Tuning a nanobody against a DUF4248 protein

The target is a DUF4248 domain-containing protein from Bacteroidota. Its binding site is largely helical, with neighbouring loops, and presents aromatic rings, a methionine and exposed backbone groups.

Target sequence: MLQDEEAYKVKAYYKYELAKMYNVCTKTFSTWIHMYIGELQQFGYTRHTKLLRPEIVRFLFERLGEP

Starting nanobody (VHH) sequence: QVQLVESGGGLVQAGGSLRLSCVVSGSPPSNIIMGWYRQAPGKQRELVAAINSQDGTSYVDSVKGRFTISKDNAKKTVYLQMNSLKPEDTADYFCNLYPPSRGGPEVWGQGTQVTVSS

The two are predicted to dock like this:
Amino acid sequence: MLQDEEAYKVKAYYKYELAKMYNVCTKTFSTWIHMYIGELQQFGYTRHTKLLRPEIVRFLFERLGEP
Amino acid sequence: QVQLVESGGGLVQAGGSLRLSCVVSGSPPSNIIMGWYRQAPGKQRELVAAINSQDGTSYVDSVKGRFTISKDNAKKTVYLQMNSLKPEDTADYFCNLYPPSRGGPEVWGQGTQVTVSS
């Protein structure tokens, strides 16, 4: 199964890729990250964003924990 | 170890309100996501609302403005306040705990039925 020793690098990921890493569907993942919508908007995120830039990915790893 | 028990479901007229409760027992990890999901007959289970350990919340569009998720850490309880209920809200409602990054499987409650009559 997924192990703690798997290292997830901070880089750009598509939203669906992160959803898979967290073992949820993309809709659920979107709802989760929108708990932080105020901060995400400061990184240029909109509800149409599909590719998450590294700064967004770093922020999400800090808030959700690494997948 | 960690168990979730929902309560507060029932029969209510359209336009009415209900408050669902989810009591968390055991020793849950820190930094979890709690959510309310629902499943109508013949449909897939869908997320309705989520709350993180820092009280950040998010809702699906169909319930935004009508439902409020909240928690009481002292009572280890997560709530879903449902106002302006519609017949389309009729479903089994489930509380969910998503574990931290190193965690095991999600924890689910057994569900509580909400039936909204016209």
């Amino acid at each position: 199964m997924l192990q703690d020793e798997e290292a997830y690098k901070v880089k750009a990921y598509y939203k669906y890729e992160l959803a898979k890493m967290y073992n949820v569907c993309t809709k659920t993942f979107s709802t989760w990250i929108h708990m932080y919508i105020g901060e995400l908007q400061q990184f240029g995120y909109t509800r149409h964003t599909k590719l998450l830039r590294p700064e967004i990915v770093r922020f999400l790893f800090e808030r959700l924990g690494e997948p | 170890q960690v168990q979730l028990v929902e309560s507060g479901g029932g029969l209510v007229q359209a336009g009415g309100s209900l408050r669902l409760s989810c009591v968390v027992s055991g020793s849950p990890p820190s930094n979890i996501i709690m959510g309310w999901y629902r499943q109508a007959p013949g449909k897939q289970r869908e997320l309705v609302a989520a709350i993180n350990s820092q009280d950040g919340t998010s809702y699906v569009d169909s319930v935004k403005g009508r439902f409020t998720i909240s928690k009481d850490n002292a009572k280890k309880t997560v709530y879903l306040q449902m106002n302006s209920l519609k017949p389309e809200d009729t479903a089994d409602y489930f509380c969910n705990l998503y574990p931290p990054s190193r965690g095991g499987p999600e924890v689910w409650g057994q569900g509580t039925q909400v039936t909204v009559s016209s």

All structures and binding effects described here are computed rather than measured. Residues are numbered sequentially along each chain, not by an antibody scheme.

In the starting nanobody, Ile33 in CDR1 rests against target Trp32 and Met35. In CDR2, Asn52 meets target Met35 and Tyr36, and Ser58 lies beside target Thr31. In CDR3, Tyr98 reaches target Tyr22 and Trp32, and Ser101 meets target Glu66 and Pro67. Framework Leu47 touches target Thr28 and Thr31, while framework Lys64 lies near the like charge of target Arg47. Every mutation is made in the nanobody, on the best design so far, called the baseline.

The double mutant Ser58Tyr + Arg102Lys is a poorer predicted binder than the starting design and is set aside. Ser58 hydrogen bonds to the backbone of target Thr31 and nestles against Thr31, His34 and Met35, whereas Arg102 in CDR3 only grazes target Asp4. The mutant cannot be placed reliably on the target. Crowding by the tyrosine is plausible, but this pair does not separate the two mutations.

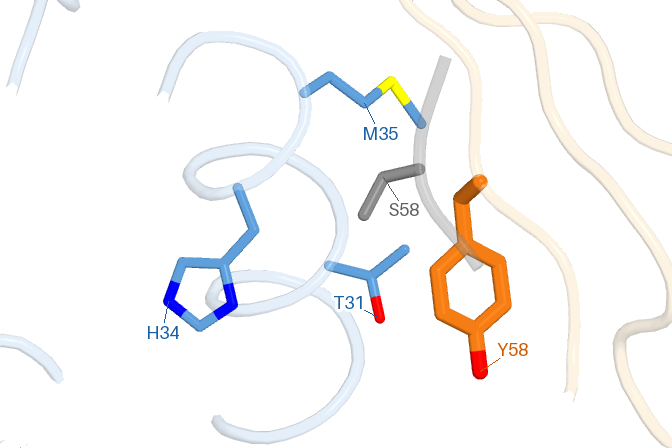
Ser58Tyr is shown with the old side chain in gray, the new one in orange, and target Thr31, His34 and Met35 in blue. Each close-up shows one of several predicted models, with close polar atoms joined by dashes; a bond that most other predictions lack is treated as absent in the text.

Ser101Ile is predicted to weaken binding, so the baseline stands. The serine hydrogen bonds to the backbone of target Glu66 and touches Glu66 and Pro67. Isoleucine has no hydroxyl and makes no lasting contact. The bond from nanobody Tyr98 to the backbone of target Tyr22 also disappears, suggesting a disturbance that spreads along CDR3.

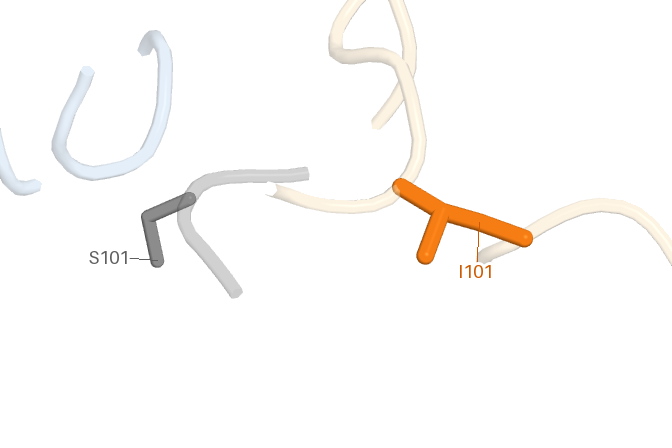
Ser101Ile is shown with the old binder laid onto the new pose and no target residue close enough to draw.

With Gly56Asn, predicted binding is stronger, and this mutant becomes the baseline. The CDR2 glycine hardly reaches target Met35, while asparagine lies against both Met35 and Tyr36, probably filling unused space. Elsewhere, nanobody Ser101 gains a hydrogen bond to the backbone of target Pro67, and Asn52 loses its packing against target Tyr36.

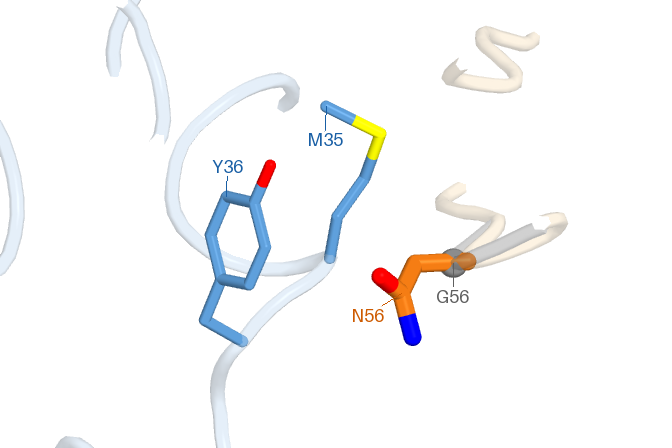
Gly56Asn is shown beside target Met35 and Tyr36.

Ala50Leu gives a poorer predicted binder and is dropped. The CDR2 alanine only skims target Trp32 and Met35. Leucine presses against both, but the nanobody adopts a different pose. A hydrophobic side chain suits these neighbours chemically, yet the extra bulk may fit only by displacing the rest of the interface.

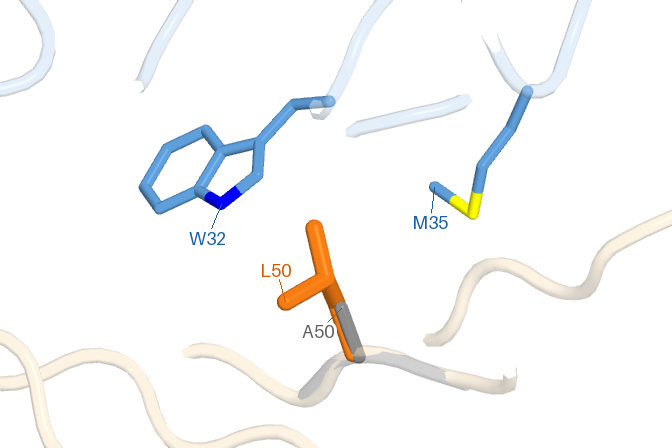
Ala50Leu is shown with target Trp32 and Met35, with the old binder laid onto the new pose.

Ser58Tyr on its own makes predicted binding much weaker and is rejected. In the baseline, serine bonds to the backbone of target Thr31 and fits against Thr31 and Met35; with tyrosine, no dependable pose emerges. This mutation is therefore damaging without Arg102Lys, probably because a ring cannot fit so close to the target helix.

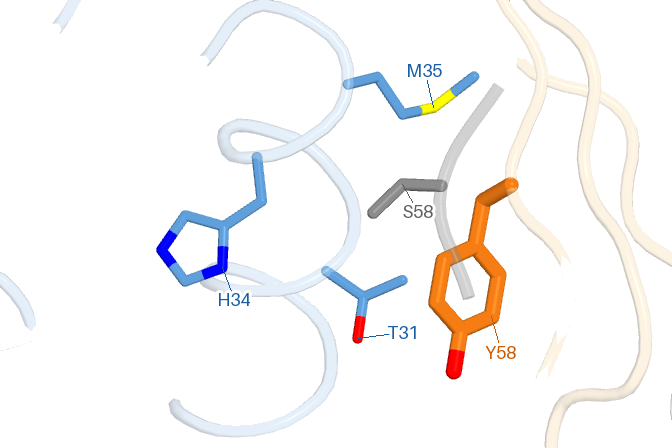
Ser58Tyr is shown beside target Thr31, His34 and Met35.

Thr57Ile leaves predicted binding essentially unchanged and is not carried forward. The CDR2 threonine brushes target His34 and Met35, and isoleucine brushes only Met35. Nanobody Ser101 also loses its bond to the backbone of target Pro67. Neither that bond nor the threonine side chain appears to contribute much.

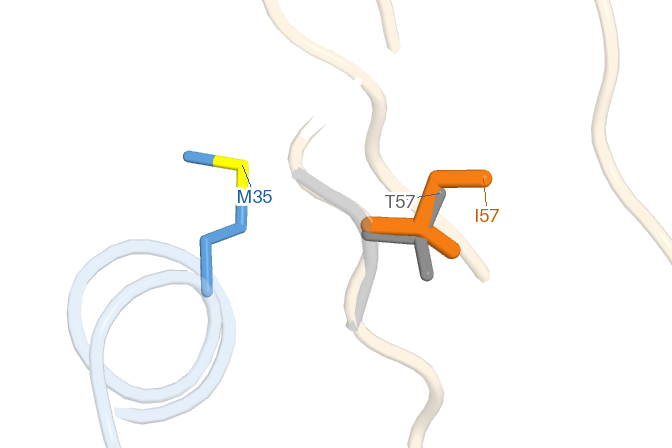
Thr57Ile is shown beside target Met35.

Tyr98Glu is a far poorer predicted binder, and tyrosine stays. Tyr98 both packs against target Trp32 and hydrogen bonds to the backbone of target Tyr22. The glutamate mutant has no reliable pose. A shorter, charged side chain presumably cannot replace the ring, and burying a carboxylate beside tryptophan would be costly.

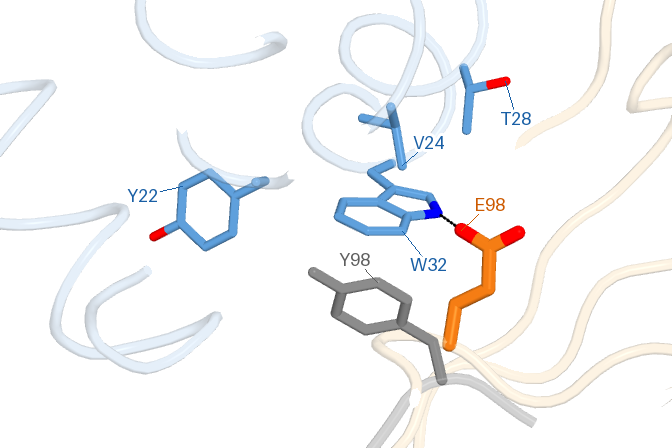
Tyr98Glu is shown among target Tyr22, Val24, Thr28 and Trp32.

Predicted binding is weaker with Ile33Leu, which is not kept. Both isomers contact target Trp32 and Met35, so the contacts alone do not explain the difference. Isoleucine branches nearer the backbone, and that shape may match this surface more closely.

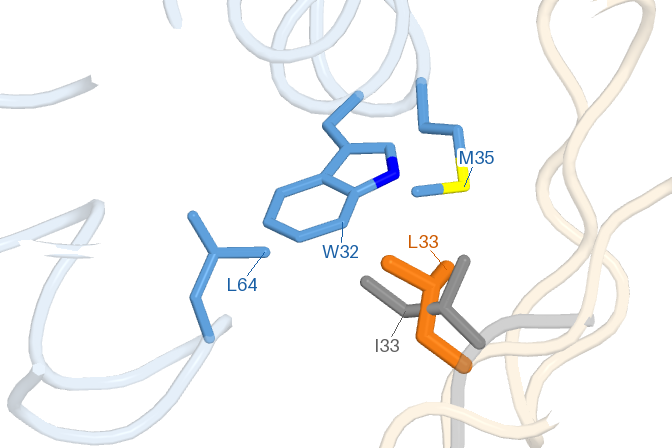
Ile33Leu is shown with target Trp32, Met35 and Leu64.

Ser58Gly is predicted to weaken binding and is discarded. Glycine gives up the hydrogen bond to the backbone of target Thr31 and retains only glancing contact with Thr31 and Met35. Small size thus seems insufficient here, with serine offering useful bonding and packing as well.

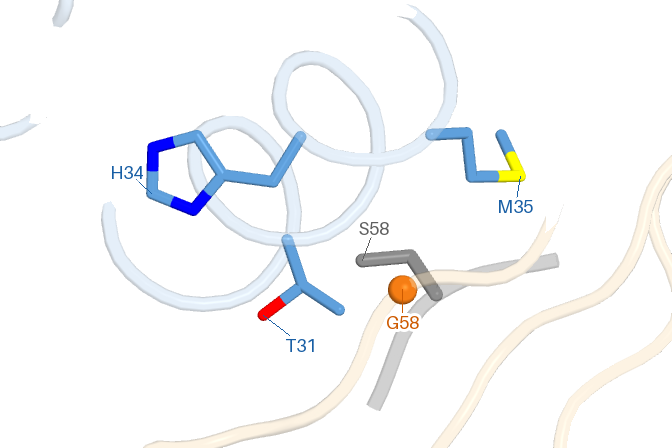
Ser58Gly is shown beside target Thr31, His34 and Met35.

Ile33Met yields a poorer predicted binder, leaving the baseline as it is. Methionine lies against the same target residues, Trp32 and Met35, so again no lost contact accounts for the result. Taken with leucine, it suggests that the shape of isoleucine matters beyond its hydrophobicity.

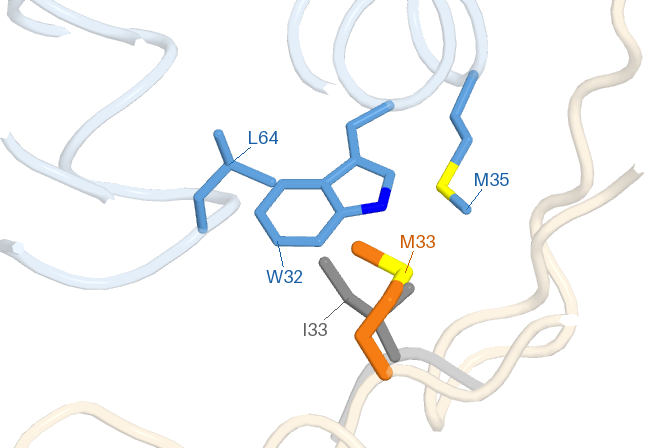
Ile33Met is shown with target Trp32, Met35 and Leu64.

Pro100Gln is predicted to strengthen binding and joins Gly56Asn in the baseline. The CDR3 proline has no persistent target contact, whereas glutamine hydrogen bonds to the backbone of target Arg63. Meanwhile, nanobody Asn56 loses its packing against target Tyr36, and Ser101 loses its bonds to the backbone of target Glu66 and Pro67. The new bond, perhaps helped by release from proline's rigidity, appears to outweigh these losses.

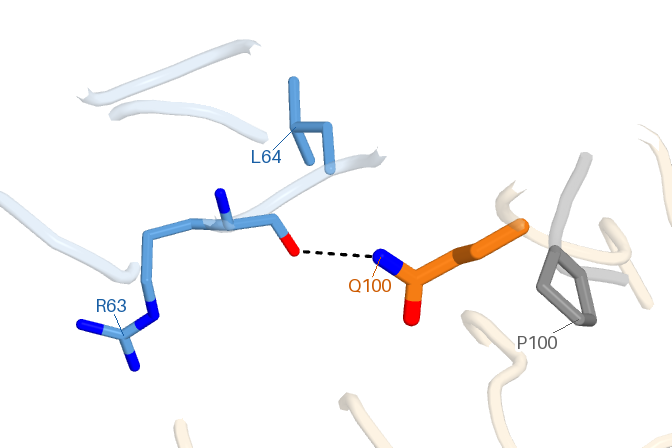
Pro100Gln is shown beside target Arg63 and Leu64.

With Tyr98Asn, predicted binding is much weaker, and the mutation is rejected. Asparagine still touches target Trp32, but the bond to the backbone of target Tyr22 is gone, as is the bond from nanobody Gln100 to target Arg63. Tyrosine's length and ring may both anchor CDR3 and position its other residues.

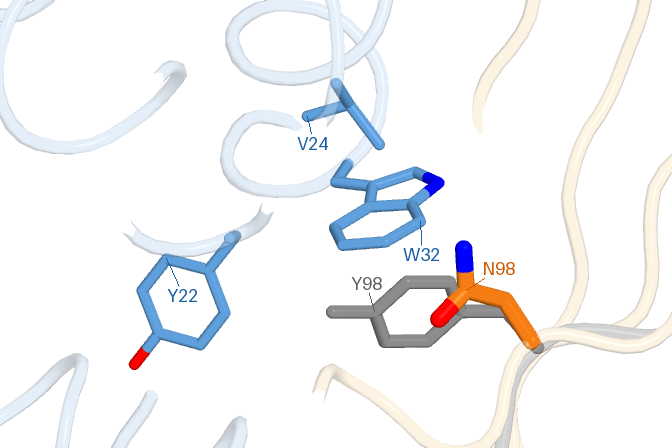
Tyr98Asn is shown among target Tyr22, Val24 and Trp32.

Ser58Trp is predicted to weaken binding greatly, so serine remains. Its backbone bond to target Thr31 and close fit against Thr31, His34 and Met35 give way to a complex that cannot be modelled with confidence. As with tyrosine, the likely difficulty is bulk.

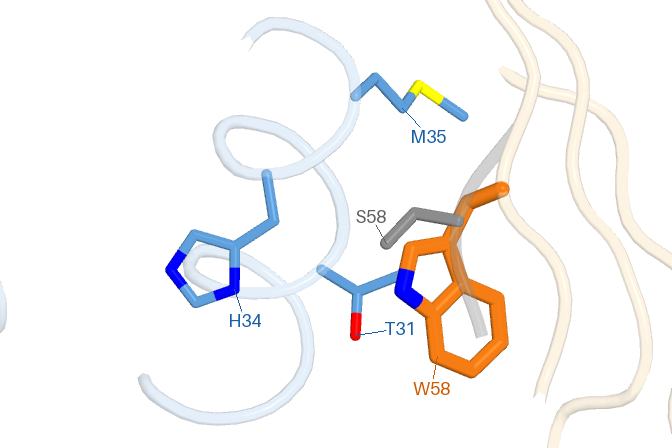
Ser58Trp is shown beside target Thr31, His34 and Met35.

Ser58Ala + Tyr98Arg is a far poorer predicted binder, and neither mutation is retained. The pair replaces the residues that bond to the target backbone at Thr31 and Tyr22, removes the ring beside target Trp32, and leaves no trustworthy pose. Both positions have proved sensitive, so the loss cannot be assigned to either alone.

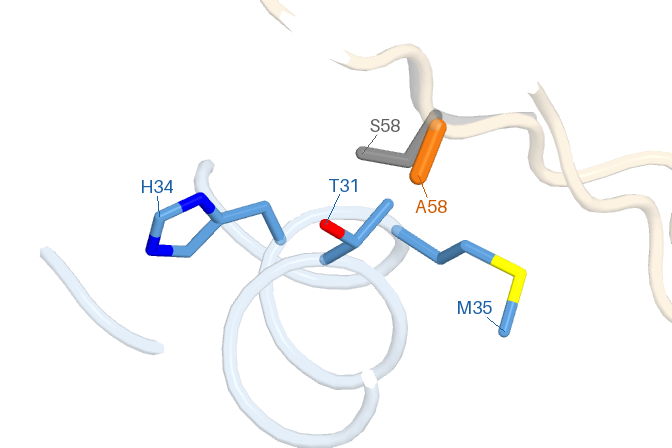
Ser58Ala is shown with target Thr31, His34 and Met35, with the mutant laid onto the earlier design's pose.

Asn52Asp makes a better predicted binder and enters the baseline. Like asparagine, aspartate rests against target Met35 and hydrogen bonds to Tyr36, and nanobody Asn56 now regains its packing against that tyrosine. A carboxylate may accept the tyrosine's hydrogen bond more effectively than an amide while occupying nearly the same space.

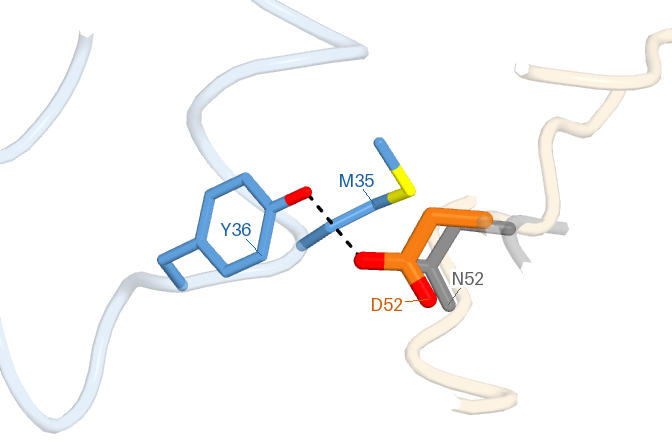
Asn52Asp is shown beside target Met35 and Tyr36.

For Ser101Lys + Gly104Arg, predicted binding is stronger, and both CDR3 mutations are kept. By this stage Ser101 only grazes target Leu64, Gly65 and Glu66, and Gly104 has no stable contact. Neither new residue touches the target consistently, so direct contacts do not explain the gain. The added positive charge might attract acidic target residues such as Glu66 from a distance, but neither mutation can be credited separately.

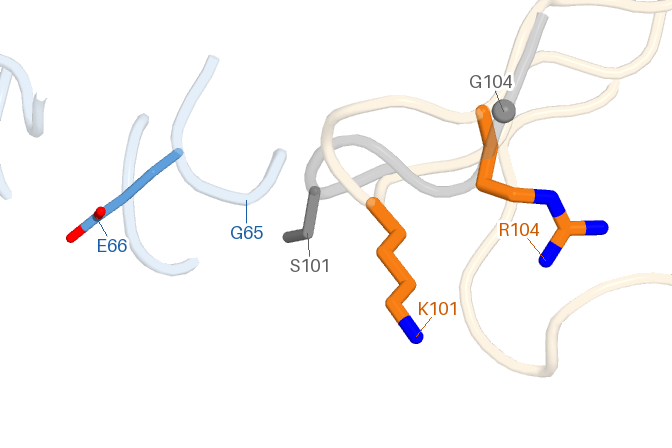
Ser101Lys + Gly104Arg is shown with target Gly65 and Glu66.

The best design overall carries Asn52Asp + Gly56Asn + Pro100Gln + Ser101Lys + Gly104Arg. It is a far better predicted binder than the starting nanobody, and its interface is modelled with confidence.

Final nanobody sequence: QVQLVESGGGLVQAGGSLRLSCVVSGSPPSNIIMGWYRQAPGKQRELVAAIDSQDNTSYVDSVKGRFTISKDNAKKTVYLQMNSLKPEDTADYFCNLYPQKRGRPEVWGQGTQVTVSS

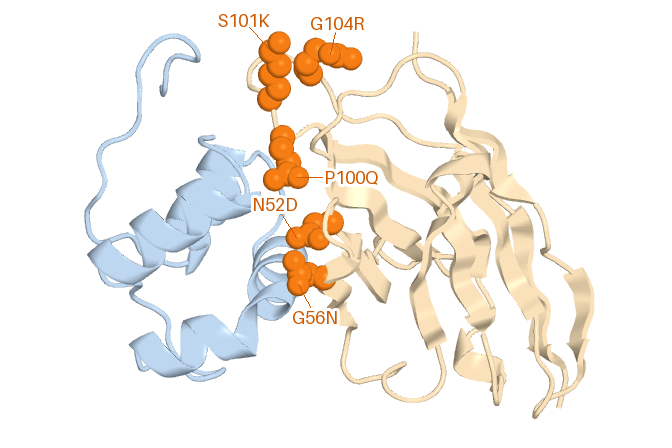
The final complex is shown with the target in pale blue, the binder in pale orange, and side chains that differ from the start as orange spheres.

The predictions favor a binder that fits closely around target Thr31, Trp32, Met35 and Tyr36 and hydrogen bonds to exposed backbone. On the nanobody, this means a small hydroxyl-bearing serine at 58, a tyrosine at 98 spanning target Trp32 and Tyr22, and a branched isoleucine at 33. Aspartate at 52 and asparagine at 56 cover target Met35 and Tyr36, while Leu47, which is not varied, lies against target Thr28 and Thr31.

In CDR3, the predictions favor glutamine at 100, which in the final model bonds to the backbone of target Arg63 and Leu64, and the basic pair at 101 and 104. Nanobody Arg102 adds bonds to the backbone of target Glu6 and Pro67. The changes predicted to weaken binding, and so best avoided, are large rings or glycine at 58, shorter polar or acidic residues at 98, leucine or methionine at 33, leucine at 50 and isoleucine at 101.